Designing a nanobody against ribosomal protein uS17

The target is small ribosomal subunit protein uS17: MEARNLRKTRTGVVTSNKMEKTITVAVERKVKHPIYGKFVKKTTKFHAHDDKNECSIGDIVKIMETRPLSKTKRWRLVEVVEKVK

The starting nanobody, numbered sequentially along its chain, is: DVQLVESGGGLVQPGGSLRLSCAASGDVGIILSMGWYRQAPGKQRELVATINLLGYTRYADSVKGRFTISRDNAKNTVYLQMNSLRPEDTAVYYCNALELDDDDRITYYWGQGTLVTVSS

Structure prediction before any mutation:
């Protein structure tokens, strides 16, 4: 099943690359506080496939939702926006 | 739109110190990274230091151990502490920021530049 044209993207910072071809990406976004109504920042971590093992911890990357590549991964690396090294 | 306001440049003797500041203002989304680049006359603009939203830093080899980048998350402000300054550090220093907007688009912003002169 293809999810073309409805694929979600996320941009964040790589926090782990210890597993082969797998990165953990921390994504920050602004959400409205349900009680006070002001915006606060919330961080969520995603696991993504990095087929070439090209990411380092600290890199800013874009990931895209995709068909499961394995039992545990539903995102893949699309772009390395900024290298830390 | 985001505006970057730089300050802290000036004339300093070799071995001295300066602290640069850069504040992002306006309709600011998520600042993924802030940093400093510099350009000396007749040279290309080069990276000096960056710091991202989780505090990971990168430094040019030429400034490691002498310069320290830091940020104040609440103020969307980045600082560059420049110690043990040398004449070859003379350049216009530019702040930049990478902003992620609500549509997941990345925009690069640049400051006006602040001159740092290291001379006797």

All structures and changes in binding described here are computed predictions, not measurements.

Round 1. The substitutions are Y56F in CDR2 and L100V in CDR3. Y56 lies against target V13, I57 and G58, and L100 against target T11. The entry is a predicted improvement on the starting design and becomes the incumbent. F56 trades V13 for target V84, V100 only grazes T11, and binder D104 gains contacts with target T9, R10 and T11. A ring without a hydroxyl may suit this nonpolar patch, though either substitution could be responsible.

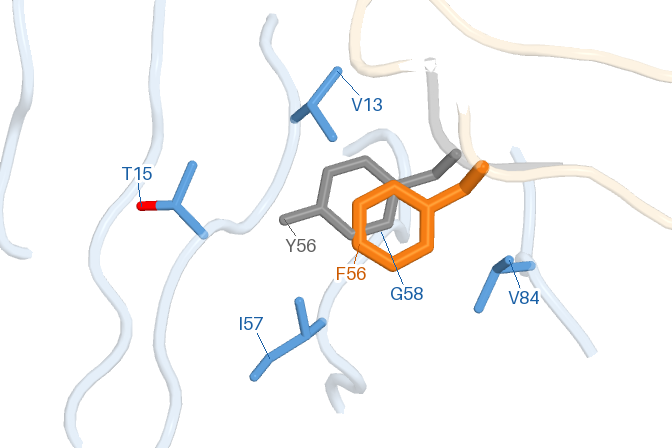
Y56F near target V13, I57, G58 and V84, with the old side chain gray, the new one orange and target residues blue. These views use one predicted model apiece and draw its polar contacts as dashes; the text goes by what most predictions agree on, which may be fewer bonds.

Round 2. I30F in CDR1 comes with N52V in CDR2. I30 rests on target E28, R29 and K41, while N52 hydrogen-bonds to the backbone of target G58. In simulations, the variant is predicted to bind far less favorably than the incumbent. F30 adds target K30 to its contacts, and V52 meets target I60. Valine's side chain cannot hydrogen-bond, which may explain part of the loss.

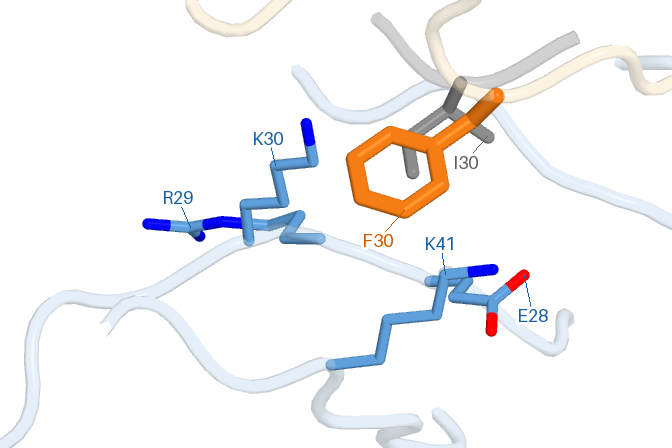
I30F beside target E28, R29, K30 and K41.

Round 3. I30Y replaces the same isoleucine, and R58W replaces a CDR2 arginine that brushes target K83, V84 and K85. Under this pair, predicted affinity goes down sharply. W58 settles against V84 and K85, but Y30 finds no stable contact, and binder V28 loses its backbone hydrogen bond to target K30. The larger ring at 30 plausibly unseats this part of CDR1.

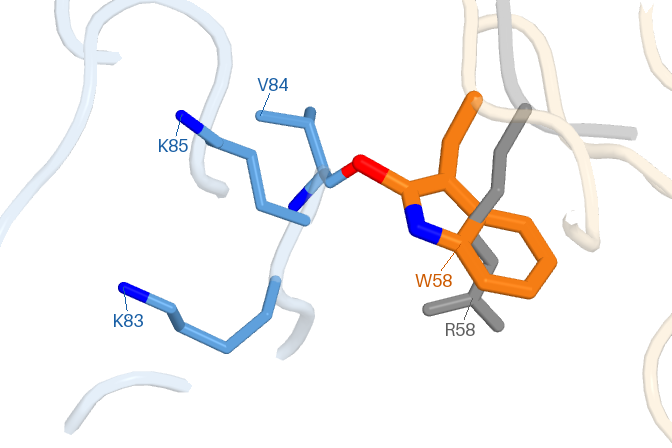
R58W beside target K83, V84 and K85.

Round 4. S33H changes a CDR1 serine that hydrogen-bonds to target E82, and L54Y a CDR2 leucine touching target V13. The variant's modelled binding underperforms the incumbent. H33 lies against target I60 and E82 without the serine's bond, and Y54 reaches target A26 as well as V13. The extra contact, even with a new bond from binder Y108 to E82, apparently does not compensate.

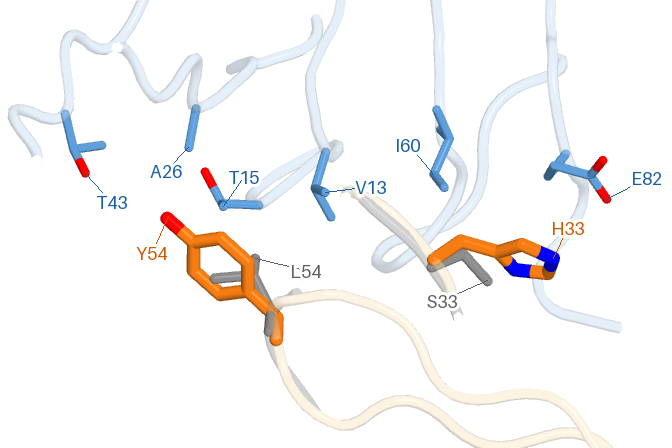
L54Y and S33H with target V13, A26, I60 and E82.

Round 5. The substitutions are S33R, L53I and Y108R. S33 bonds to target E82, L53 in CDR2 touches target E28, and Y108 in CDR3 grazes target V81. This form is predicted to grip the target more tightly and becomes the incumbent. R33 forms a salt bridge with E82 and lies along target I60. I53 keeps the E28 contact, and R108 sits loosely near V81 and E82. Arginine's positive tip and long stem suit an acid beside a hydrophobic residue, making R33 a likely, though unisolated, contributor.

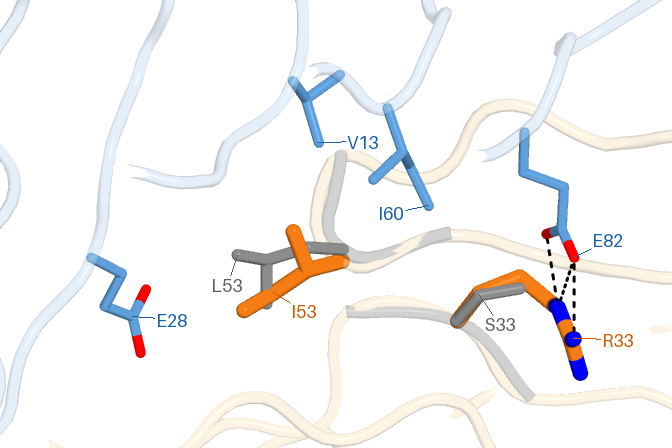
S33R and L53I with target V13, E28, I60 and E82.

Round 6. F56Y restores the hydroxyl to a ring touching target I57, G58 and V84. D104T replaces a CDR3 aspartate that hydrogen-bonds to target T9 and T11, touches R10 and forms a salt bridge with K62. The entry is a predicted regression from the incumbent. Y56 loses V84, and T104 only skims T9 and K62. Shorter and uncharged, threonine probably cannot sustain the aspartate's polar network.

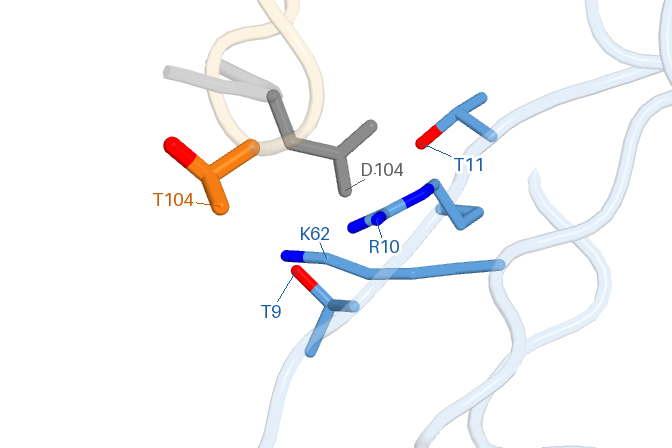
D104T beside target T9, R10, T11 and K62.

Round 7. G29D, R58S and I106L come together. G29 in CDR1 grazes target K30, R58 rests on target K85, and I106 in CDR3 on target T11 and V81. In simulations, the variant is expected to bind about as favorably as the incumbent, which stays. D29 and S58 make only glancing contact, L106 keeps both partners, and binder L98 gains target I60. Positions 29 and 58 seem to contribute little, unless opposing effects cancel.

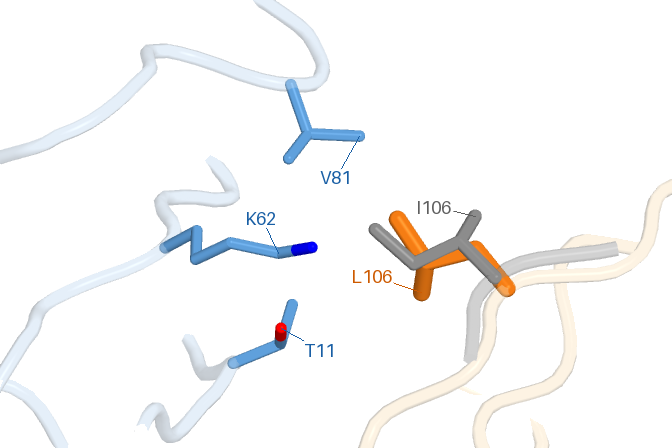
I106L beside target T11, K62 and V81.

Round 8. L32F alters a CDR1 leucine lying on target T11 and I60, and F56L the ring on target I57, G58 and V84. Under these substitutions, computed affinity falls steeply. F32 shifts to target G12 and V13, L56 keeps only I57, and binder R33 loses I60. Phenylalanine may be too bulky for the leucine's site, while leucine at 56 covers less surface than the ring.

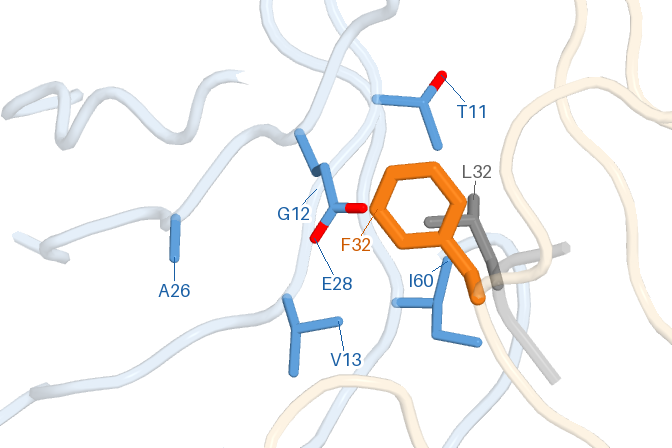
L32F among target T11, G12, V13 and I60.

Round 9. G29E is paired with N52R. G29 skims target K30, while N52 touches target V13 and bonds to the G58 backbone. The variant's predicted binding parallels the incumbent, which is retained. E29 stays peripheral. R52 keeps the G58 bond, adds one to the target K83 backbone, touches I60 and V84, and forms a salt bridge with E82, while binder L54 loses V13. Keeping a hydrogen-bond donor may be why arginine is tolerated, but the contacts do not explain the lack of gain.

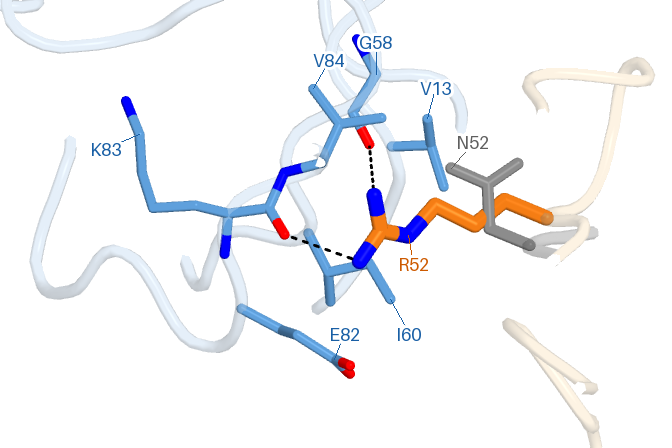
N52R with target G58, I60, E82, K83 and V84.

Round 10. R33Y replaces the arginine that touches target I60 and pairs with E82, and I53V shortens the residue on target E28. This form is expected to grip the target far less tightly. Y33 still touches I60 and E82, but the salt bridge is gone, V53 scarcely reaches E28, and binder L98 loses E82. A neutral ring is probably a poor replacement for a positive charge here.

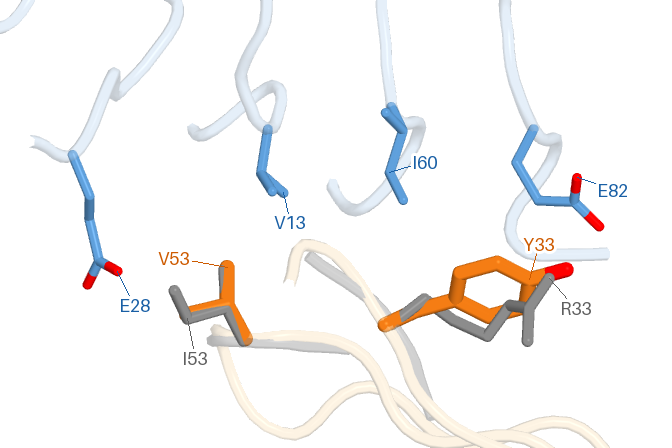
R33Y and I53V with target V13, E28, I60 and E82.

Round 11. E99D and I106L both lie in CDR3. E99 has no lasting target contact, and I106 touches target T11 and V81. The entry is a predicted improvement and becomes the incumbent. D99 also stays off the target, L106 keeps the same partners, and binder L98 gains target I60, as in round 7. The loop may settle better, but the contacts explain little, and I106L with different companions brought no gain.

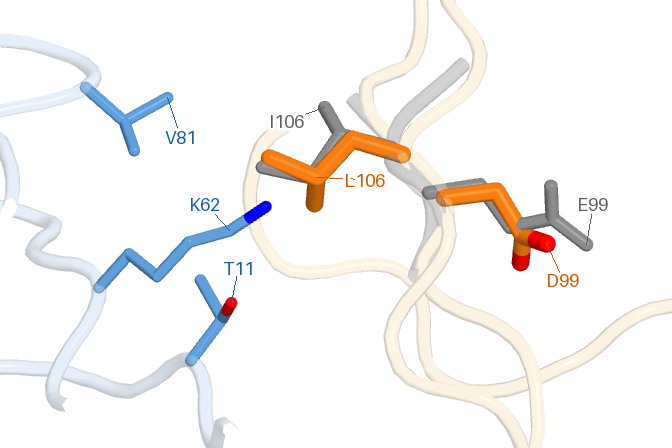
I106L and E99D, shown with target T11, K62 and V81.

Round 12. L32A trims the leucine on target T11 and I60, and N52P replaces the asparagine bonded to the target G58 backbone. In simulations, the variant's computed binding is much less favorable than the incumbent's. No reliable pose emerges, so its contacts are unknown. Alanine probably leaves a gap, and proline donates no hydrogen bond and may distort CDR2.

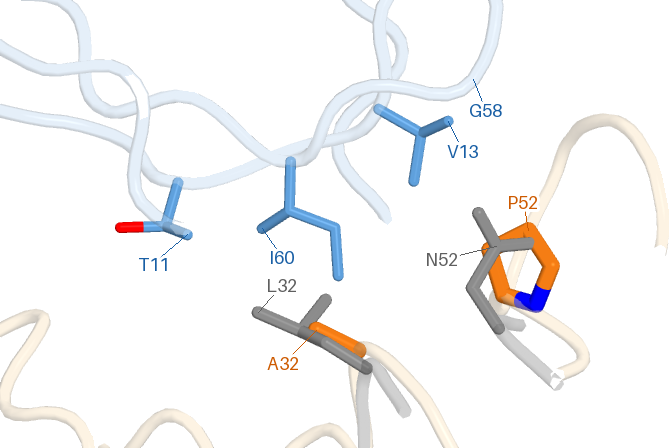
L32A and N52P with target T11, V13, G58 and I60.

Round 13. L32G removes that leucine's side chain, and D104S shortens the aspartate engaging target T9, R10 and T11. Under this pair, predicted affinity drops greatly, and the binder's placement is uncertain. Losing a hydrophobic anchor and a polar one, both at T11, is a plausible cause.

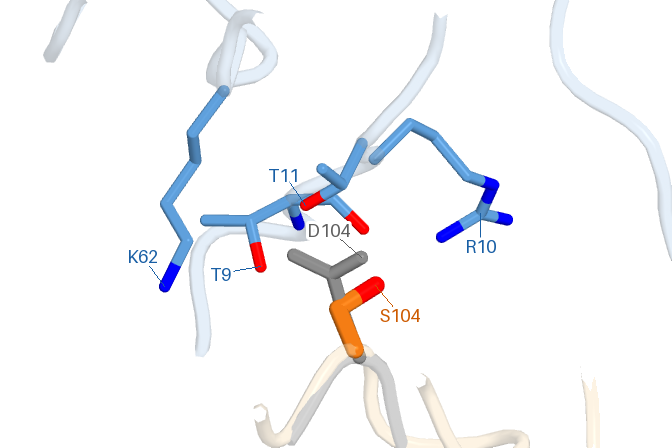
D104S, laid onto the earlier design's pose, beside target T9, R10, T11 and K62.

Round 14. The substitutions are R33P, L98A and L106A. R33 and the CDR3 residue L98 both contact target I60 and E82, while L106 covers target T11 and V81. The variant's modelled binding underperforms the incumbent by a wide margin. Again there is no dependable pose. Removing a salt bridge and two leucines probably strips too much from the interface.

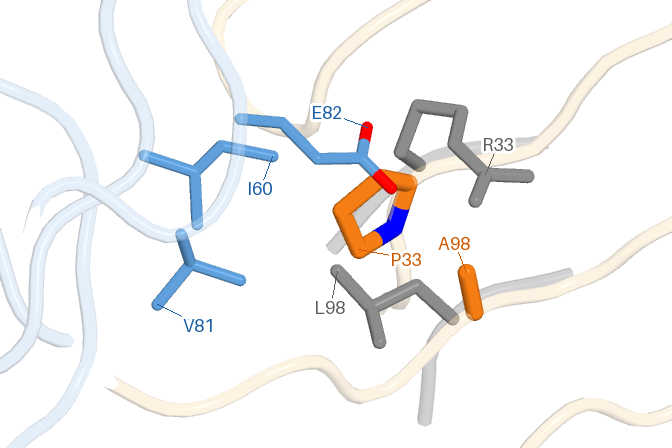
R33P and L98A, laid onto the earlier design's pose, near target I60, V81 and E82.

Round 15. V28Q and I30Y in CDR1 accompany L106H. V28 bonds through its backbone to target K30, I30 touches target E28, R29, K30 and K41, and L106 touches target T11 and V81. This form is predicted to grip the target much less tightly. Q28 preserves the backbone bond, Y30 bonds to the K30 backbone but loses K41, and H106 loses T11. Aliphatic side chains may fit both 30 and 106 better than polar rings.

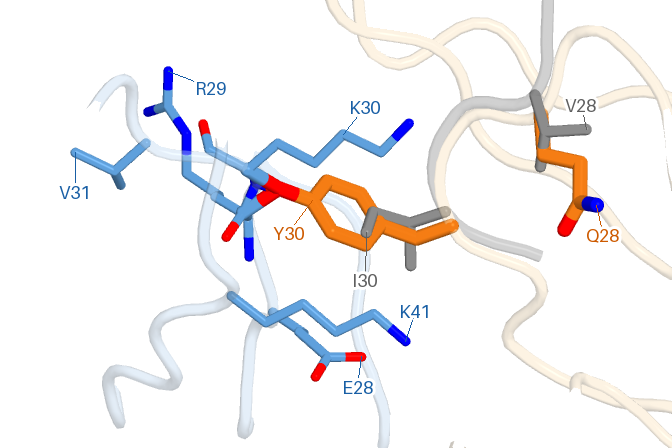
I30Y and V28Q beside target E28, R29, K30 and K41.

Round 16. L32F, N52M and R108H come together. L32 rests on target T11 and I60, N52 bonds to target G58, and R108 by now forms a salt bridge with target E82. The entry is a large predicted regression. F32 keeps its partners and adds target G12 and V13, but binder R33 and L98 lose I60. M52 touches I60 and target V84 without the hydrogen bond, and H108 makes no stable contact. Crowding and lost polar interactions may both contribute.

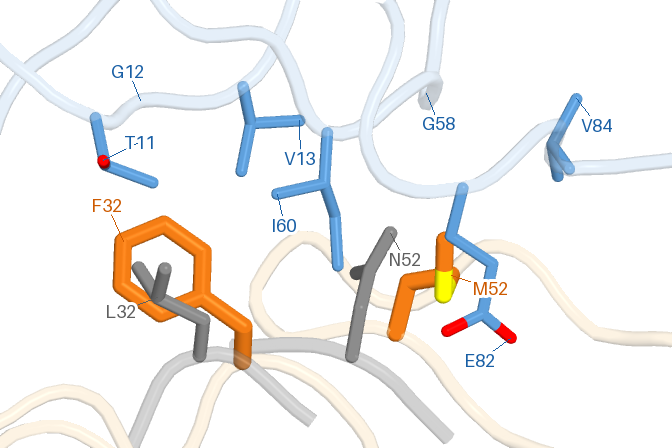
L32F and N52M with target T11, G12, V13, G58, I60 and V84.

Round 17. V28W enlarges the residue whose backbone bonds to target K30, and L98I reshapes the leucine on target I60 and E82. In simulations, the variant is predicted to bind less favorably than the incumbent. W28 keeps the bond, whereas I98 loses I60 and only brushes E82. Branching nearer the backbone may deny isoleucine the leucine's reach.

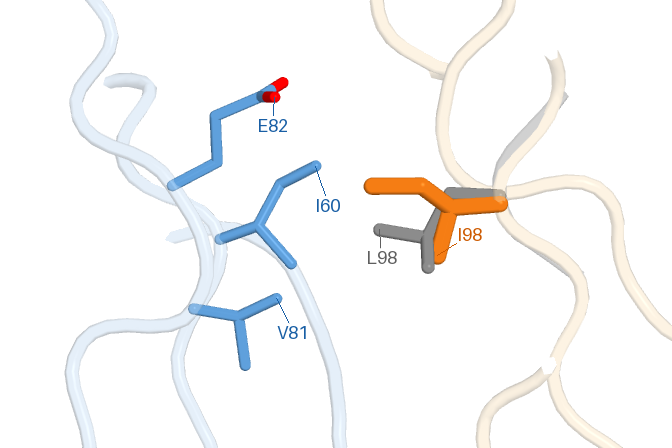
L98I near target I60, V81 and E82.

Round 18. The substitutions are I30V, L54F and L98N. I30 touches target E28, R29, K30 and K41, L54 target V13, and L98 target I60 and E82. Under these changes, expected affinity goes down markedly. V30 loses K30 and K41, F54 extends to target A26 and T43, and N98 bonds to E82 but leaves I60. Binder N52 also loses its G58 bond. The new contacts apparently cannot replace the original close fit.

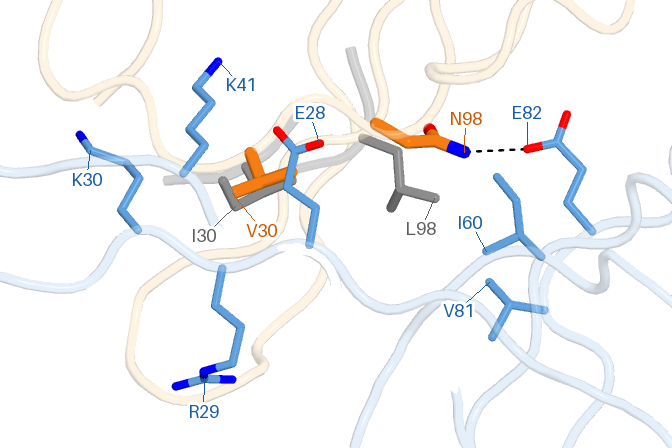
I30V and L98N with target E28, R29, K30, K41, I60 and E82.

The best design overall comes from round 11 and carries S33R, L53I, Y56F, E99D, L100V, I106L and Y108R. It is predicted to bind far better than the start, with a confidently modelled interface.

Its sequence is: DVQLVESGGGLVQPGGSLRLSCAASGDVGIILRMGWYRQAPGKQRELVATINILGFTRYADSVKGRFTISRDNAKNTVYLQMNSLRPEDTAVYYCNALDVDDDDRLTRYWGQGTLVTVSS

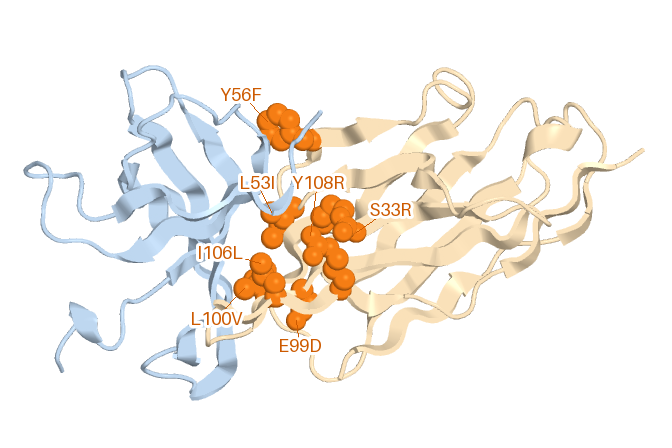
The final complex, with the target pale blue, the binder pale orange and side chains that differ from the start as orange spheres.

Because substitutions always came in groups, preferences at single positions are inferences. The predictions favor closely fitted aliphatic side chains on the target's strands: binder L32 on T11 and I60, L98 on I60 and E82, L106 on T11 and V81, and I30 on E28 to K30 and K41. Binder I53 and L54 cover target E28 and V13, while F56 supplies a nonpolar ring over target I57, G58 and V84.

Around this packing, they favor arginines at 33 and 108 facing target E82, a hydrogen-bond donor at 52 for the target G58 backbone, and aspartate at 104 for target T9 and T11. Binder 28 contributes through its backbone, and 29 and 58 appear to tolerate some change. The predictions discourage rings at 30, 32, 33 and 54, nonpolar residues at 52, and shrinking the anchors at 30, 32, 98, 104 or 106.